Biochemist: A glutamate on one of the target's helices sits amid the site, surrounded by a serine, a phenylalanine, an aspartate and an arginine from an antibody Fv. The target is a putative transcriptional regulator from Actinomycetes: MLIGELATRTGVSARLLRYYESQGLLRVRRDINGYRVYDEDAVTRVRQIKALLGAGLSTEQIRVVLPCASGENPRLDLCPELRELLEGQLRAVDDRIEQLRRNRLALEGLAGEVRV

The starting Fv is: VH: QVQLVQSGAEVKKPGASVKVSCKASGYTFTDSSIHWVRQAPGQGLEWMGRIFLLIDKTKYAPRLQDRVTMTRDTSTSTVYMELSSLRSEDTAVYYCARDGYDDYNSRNYFDYWGQGTTVTVSS VL: DVVMTQSPLSLPVTLGQPASISCKSSQSLSSEYNNRSLNWFQQRPGQSPRRLIYKISNRDSGVPDRFSGSGSGTDFTLKISRVEAEDVGVYYCMQLRQEPWTFGQGTRLEIK

In silico complex, binder last:
């Protein structure tokens, strides 16, 4: 399929698909007319890339662990390395939540003092 | 050309430690995990653990986790395996092996192996 | 831990004849959620292990087509259609279902 069909099927812009290619996440092949050609598994790969970016992984991290993802559901077959990256992101998110919670408590304390 | 070159043979006494190196070349070092596998004389293969090089994260076989440490030096593209409190049953050939992803759609588990490092533990 | 059991452990074969090595796992290696499954390795005398077959049935580059892998679930087989002198060595299966990664005991192939 050409880049336009891939963009339509995945909801990812052609510009962003070229960015994925430049980051080594999508294979580059060209037809006799010079157009980018993608095989059928590219749809699944783009969906996996989108999901992993949404989870907070960098393109470098995704490039390393993307071969571990399988099927059309990226949560199904997590190699240990992908699991470790996702667990690290969860810990980072939890730390941010705790910091925001502490910030909120400090503001509540200051706001209570102002009332007096 | 992907290559894993290990350090030379070692002779140790019981209770000592050994540190074996594995230098990687021919690919982006942090795009892989490095595993260590050992083989006692006349015996089969035993997985010891691995290091995920991108984030410096290790996983060890439960039987060895008290005694094994794996580290990396990204500046020299080298992985180290240290085994402490050596016993005679630790006499083996120690191999490093990589997981790479030279295939766009698949993980290539144990596609390249080092030449092996003989560690002999004797009193 | 997933236990891998190979049979036979010793396999004397006449040159030019077929050979078959069985590998059985204590747990299913096949599921719609896990495609890493099982690899086969060859260790020639005095050498490091070499990967022959990955993902049950895919030959590595440079592996002769007389080698083939098959199986599913808990039962896996490595076949050599016509044994040659260079095939002497020990053959290992290895499961990739879950860590710790585990190997079969090995099958020593010898020429009669």
């Amino acid at each position: 399929m050409l880049i336009g069909e891939l963009a339509t099927r995945t909801g990812v812009s052609a510009r962003l698909l070229r960015y994925y290619e430049s980051q080594g996440l999508l294979r580059v092949r060209r037809d006799i007319n010079g157009y980018r050609v993608y095989d059928e598994d590219a749809v699944t790969r783009v969906r996996q890339i989108k999901a992993l970016l949404g989870a907070g992984l960098s393109t470098e991290q995704i490039r390393v662990v993307l071969p571990c993802a399988s099927g059309e559901n990226p949560r199904l077959d997590l190699c240990p390395e992908l699991r470790e990256l996702l667990e690290g992101q969860l810990r980072a998110v939890d730390d941010r939540i705790e910091q925001l919670r502490r910030n909120r408590l400090a503001l509540e304390g200051l706001a209570g003092e102002v009332r007096v | 050309q992907v290559q894993l070159v290990q350090s030379g043979a070692e002779v140790k006494k019981p209770g000592a430690s050994v540190k074996v190196s594995c230098k990687a070349s021919g690919y982006t070092f942090t795009d892989s995990s490095i595993h260590w596998v050992r083989q006692a004389p006349g015996q089969g293969l035993e997985w010891m653990g691995r290091i995920f090089l991108l984030i410096d994260k290790t996983k060890y076989a439960p039987r060895l986790q008290d005694r094994v440490t794996m580290t990396r030096d990204t500046s020299t593209s080298t992985v180290y395996m240290e085994l402490s409190s050596l016993r005679s049953e630790d006499t083996a050939v120690y191999y490093c092996a990589r997981d790479g992803y030279d295939d766009y759609n698949s993980r290539n588990y144990f596609d390249y192996w080092g030449q092996g490092t003989t560690v002999t533990v004797s009193s | 831990d997933v236990v891998m059991t190979q049979s036979p452990l010793s396999l004397p074969v006449t040159l030019g004849q077929p050979a078959s090595i069985s590998c059985k796992s204590s747990q299913s290696l096949s599921s719609e959620y896990n495609n890493r499954s099982l690899n086969w390795f060859q260790q020639r005398p005095g050498q490091s292990p070499r990967r022959l077959i990955y993902k049950i049935s895919n030959r590595d580059s440079g592996v002769p087509d007389r080698f083939s892998g098959s199986g599913s679930g808990t039962d896996f087989t490595l076949k050599i259609s016509r044994v040659e002198a260079e095939d002497v060595g020990v053959y290992y299966c290895m499961q990739l279902r879950q860590e710790p990664w585990t190997f079969g005991q090995g099958t020593r192939l010898e020429i009669k």

How should I read its variants?

Structural biologist: Every structure and outcome here is computed rather than measured. Each variant is compared with the parent, the best design so far. Numbering is sequential along each chain, making that glutamate target E81.

Biochemist: What does heavy-chain F52H do?

Structural biologist: It ranks far worse. In CDR-H2, F52 lies against target V64, E81 and L85, but with histidine the model finds no reliable pose. A smaller, polar ring probably suits the valine and leucine poorly.

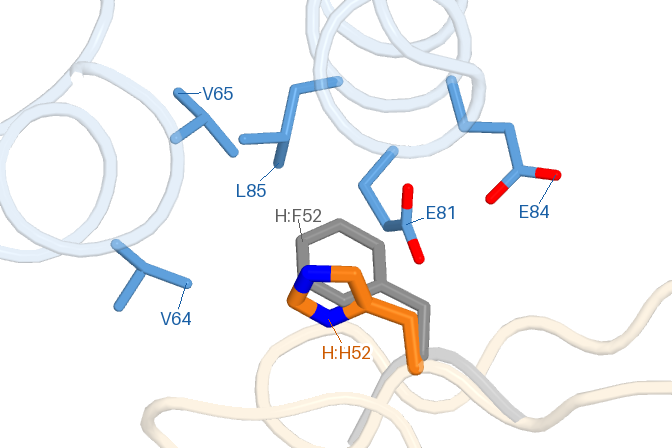
Heavy-chain F52H laid onto the parent's pose, with the old side chain gray, the new one orange, and target V64, V65, E81, E84 and L85 blue. The close-ups each come from a single predicted structure, whose polar contacts are dashed; a bond that most other predictions lack is treated as absent in the text.

Biochemist: And heavy-chain R107K?

Structural biologist: It is computed to be strongly unfavorable. This CDR-H3 arginine touches target P67 and forms a salt bridge with E81. Lysine keeps the charge yet leaves the pose uncertain, suggesting that reach or shape matters.

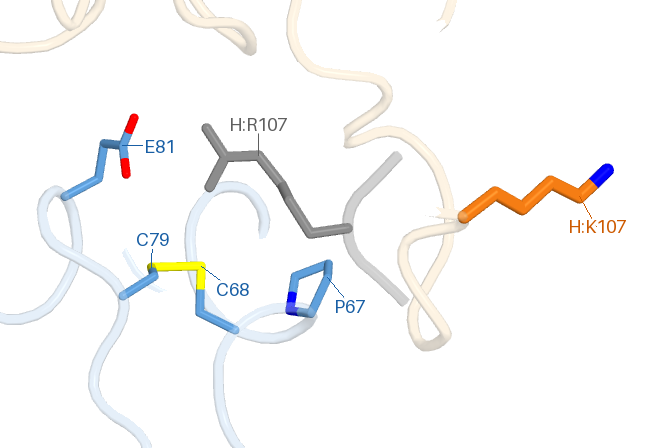
Heavy-chain R107K on the parent's pose, beside target P67, C68, C79 and E81.

Biochemist: What about heavy-chain R50Y?

Structural biologist: That variant is much less likely to bind, by the model. Tyrosine cannot reproduce this CDR-H2 arginine's salt bridge to target E84, which may be why no convincing complex emerges.

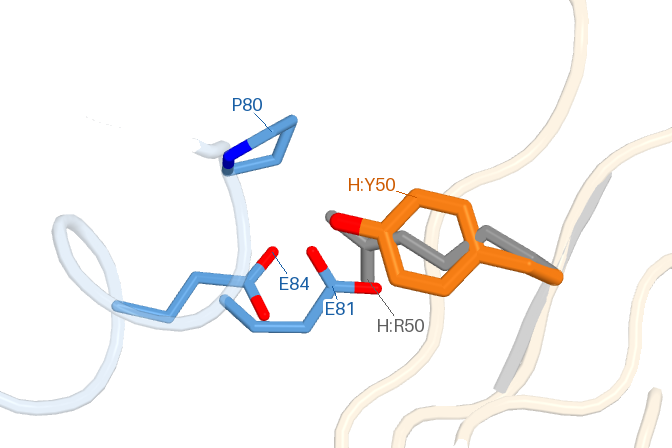
Heavy-chain R50Y on the parent's pose, near target P80, E81 and E84.

Biochemist: Suppose heavy-chain D31W, K57R and N105H come together?

Structural biologist: The ranking is about the same, so the parent stays. In CDR-H1, W31 trades a salt bridge with target R63 for packing there and a hydrogen bond to E60. Heavy-chain R57 still touches target E84 but lies near positive R91. Heavy-chain H105 hydrogen-bonds to target R27 instead of D41 and R45. The individual effects could be small or could cancel.

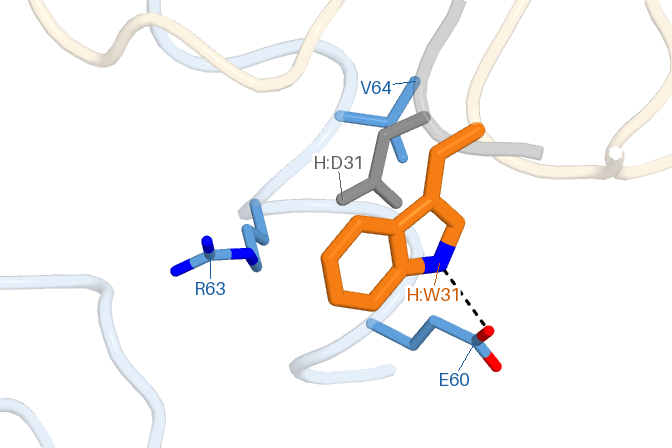
Heavy-chain D31W with target E60, R63 and V64.

Biochemist: How does heavy-chain R107E fare?

Structural biologist: It underperforms badly in silico, with no dependable pose. Reversing the charge presumably turns attraction to target E81 into repulsion, where heavy-chain D99 already supplies a negative neighbor.

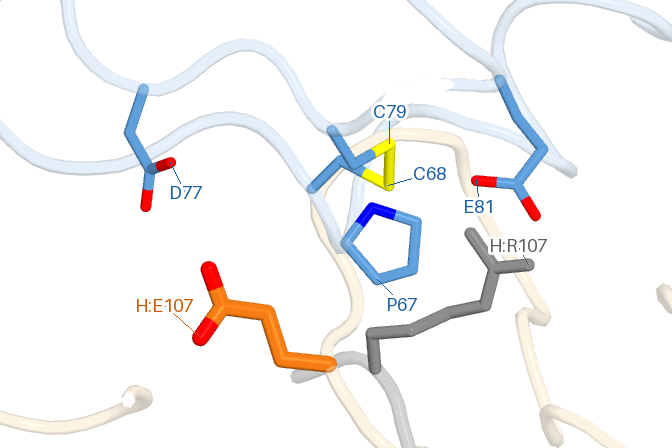
Heavy-chain R107E on the parent's pose, with target P67, C68, D77, C79 and E81.

Biochemist: And heavy-chain N105E?

Structural biologist: It is computed to be roughly neutral. This CDR-H3 position loses hydrogen bonds to target D41 and R45 and gains a salt bridge with R27. Proximity to negative D41 may help offset that gain.

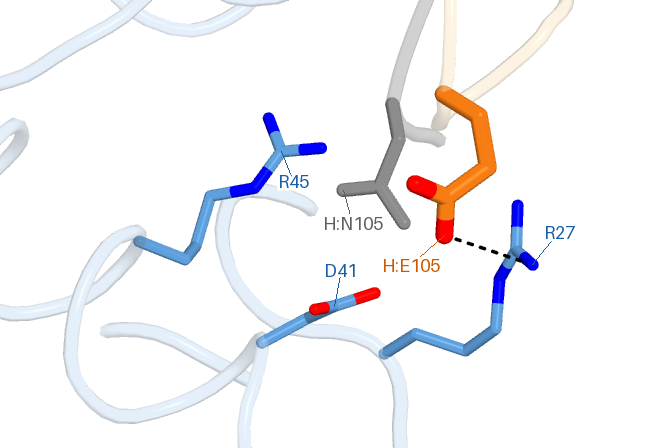
Heavy-chain N105E among target R27, D41 and R45.

Biochemist: What happens with heavy-chain S33T?

Structural biologist: It ranks better and becomes the parent. Both side chains hydrogen-bond to target E81 from CDR-H1. Now heavy-chain Y101 also bonds to that glutamate and heavy-chain R107 rests against it, while heavy-chain D31 loses contact with target V64. Threonine's methyl group may help organize the surroundings.

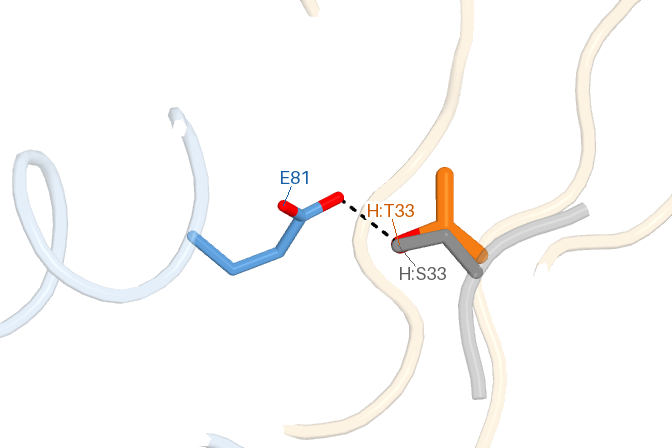
Heavy-chain S33T beside target E81.

Biochemist: What about heavy-chain D99S and R107Y with light-chain W101Y?

Structural biologist: The combination is predicted to stabilize the complex, and all three substitutions carry forward. Heavy-chain S99 makes no lasting contact but removes a negative charge near target E81. Heavy-chain Y107 still lies against target P67 and C68, with a hydrogen bond to E81 replacing the salt bridge. Light-chain Y101 only grazes target P80, where tryptophan packed. Reduced repulsion plausibly helps, but this variant cannot apportion credit.

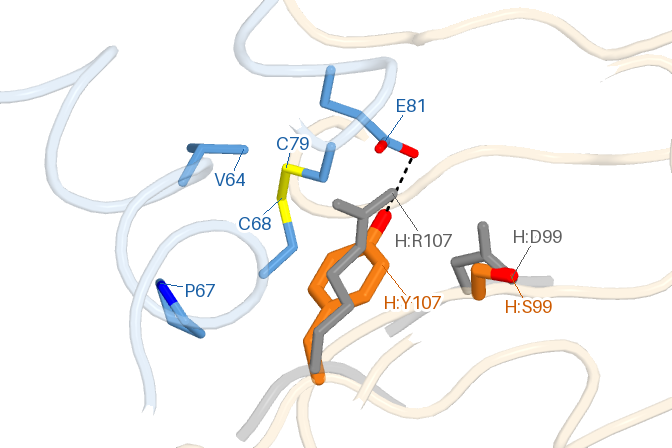
Heavy-chain R107Y and D99S with target V64, P67, C68, C79 and E81.

Biochemist: And the reversal, heavy-chain Y107R, alone?

Structural biologist: It ranks worse. Arginine holds none of tyrosine's contacts steadily, and light-chain R36 loses its salt bridge to target D77. So the model prefers tyrosine in this background, perhaps because a positive charge is less useful without heavy-chain D99.

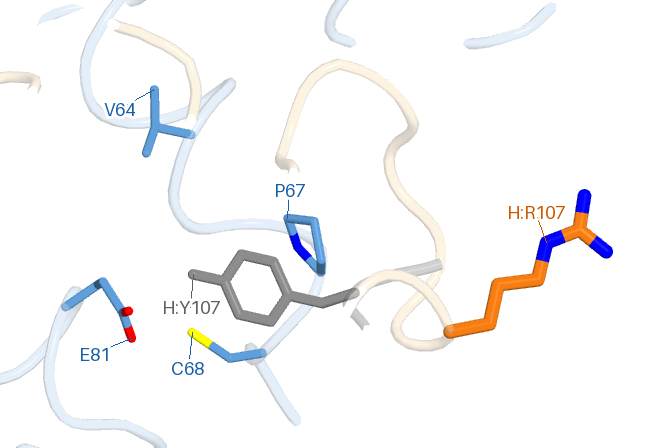
Heavy-chain Y107R with target V64, P67, C68 and E81.

Biochemist: What does heavy-chain Y101I do?

Structural biologist: It outperforms the parent in silico and replaces it. This CDR-H3 isoleucine keeps the contact with target P67 but gives up hydrogen bonds to the backbone of R63 and V64. A salt bridge between light-chain E32 and target R75 also disappears. A compact hydrophobic group may suit proline, but the contacts don't explain the gain.

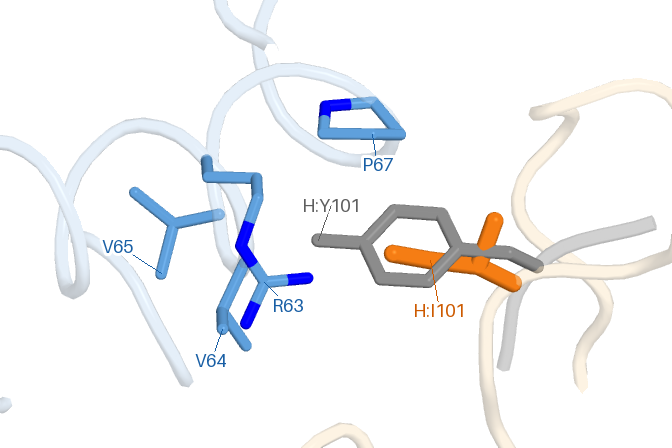
Heavy-chain Y101I beside target R63, V64, V65 and P67.

Biochemist: How does heavy-chain Y107R fare on this parent?

Structural biologist: It is again computed to be unfavorable. This time arginine forms a salt bridge with target E81 and a hydrogen bond to the V64 backbone, but the packing against P67 and C68 goes. Both reversals lose that packing, suggesting that the ring contributes through it.

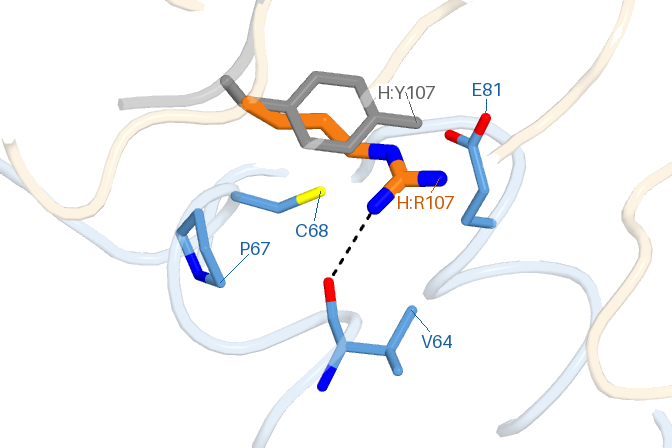
Heavy-chain Y107R near target V64, P67, C68 and E81.

Biochemist: And heavy-chain N105D?

Structural biologist: The ranking hardly moves, so asparagine stays. In this parent it only brushes target R27 and P67, whereas aspartate forms a salt bridge with R27. As with glutamate, that pairing brings no clear predicted benefit.

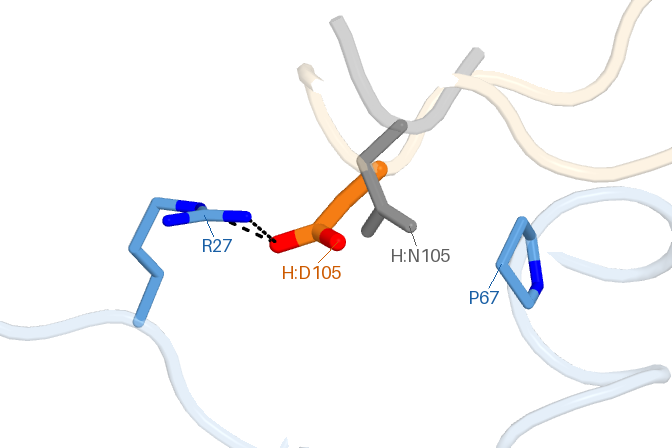
Heavy-chain N105D with target R27 and P67.

Biochemist: What about light-chain R36D?

Structural biologist: It is predicted to destabilize the complex. From CDR-L1, arginine pairs with target D77, hydrogen-bonds to the L78 backbone, and lies against C79 and P80. Aspartate keeps none of this, probably because it is short and shares D77's charge.

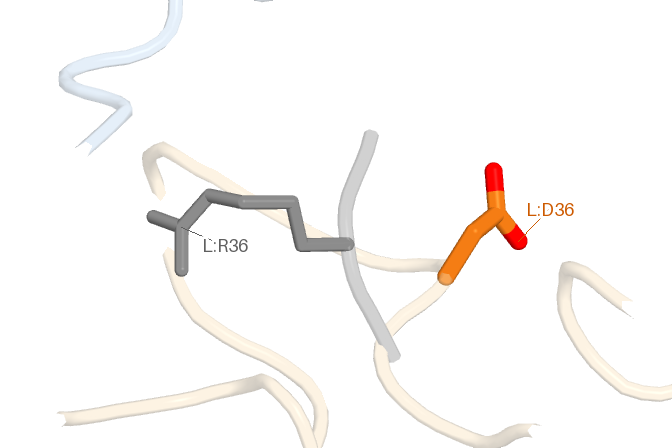
Light-chain R36D, with the parent laid onto the variant's pose and no target residue close enough to draw.

Biochemist: And heavy-chain R50D?

Structural biologist: It is less likely to bind, by the model. The packing and salt bridge with target E84 vanish, as does the bridge from light-chain R36 to target D77. Heavy-chain K59 picks up target E84 but sits near positive R83, apparently an inadequate replacement.

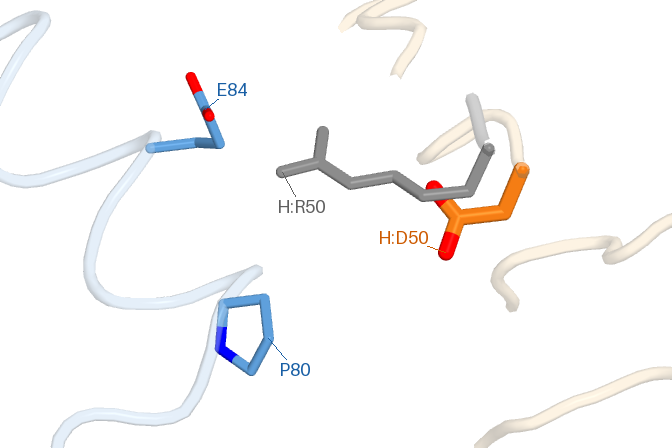
Heavy-chain R50D with target P80 and E84.

Biochemist: Which design ranks best overall?

Structural biologist: The one carrying heavy-chain S33T, D99S, Y101I and R107Y with light-chain W101Y. It ranks far better than the start and has a confidently predicted interface: VH: QVQLVQSGAEVKKPGASVKVSCKASGYTFTDSTIHWVRQAPGQGLEWMGRIFLLIDKTKYAPRLQDRVTMTRDTSTSTVYMELSSLRSEDTAVYYCARSGIDDYNSYNYFDYWGQGTTVTVSS VL: DVVMTQSPLSLPVTLGQPASISCKSSQSLSSEYNNRSLNWFQQRPGQSPRRLIYKISNRDSGVPDRFSGSGSGTDFTLKISRVEAEDVGVYYCMQLRQEPYTFGQGTRLEIK

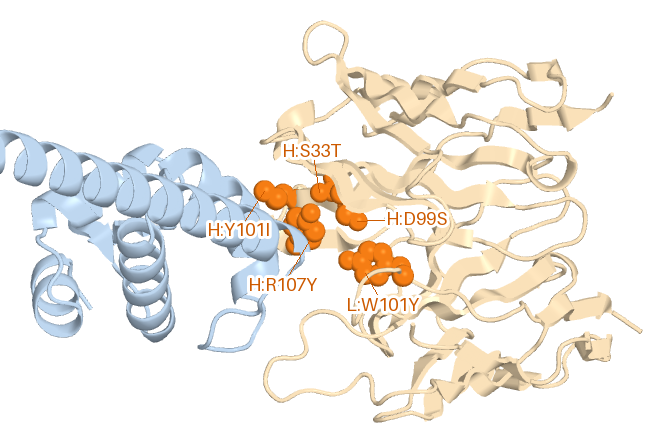
The whole final complex, target pale blue and antibody pale orange, with side chains that differ from the start as orange spheres.

Biochemist: So what does this target want from a binder?

Structural biologist: The predictions favor arginines at heavy-chain 50 and light-chain 36, facing target E84 and D77. Around target E81 they favor neutral hydrogen-bond donors, heavy-chain T33 and Y107, the latter in a background without the acid at heavy-chain 99. They also favor nonpolar packing, with heavy-chain F52 against target V64, V65 and L85, and heavy-chain I101 and Y107 against target P67.

Heavy-chain 105 appears tolerant and offers little gain. By the model, the things to avoid are histidine at heavy-chain 52, tyrosine at heavy-chain 50, lysine at heavy-chain 107, and acidic side chains facing target D77, E81 or E84.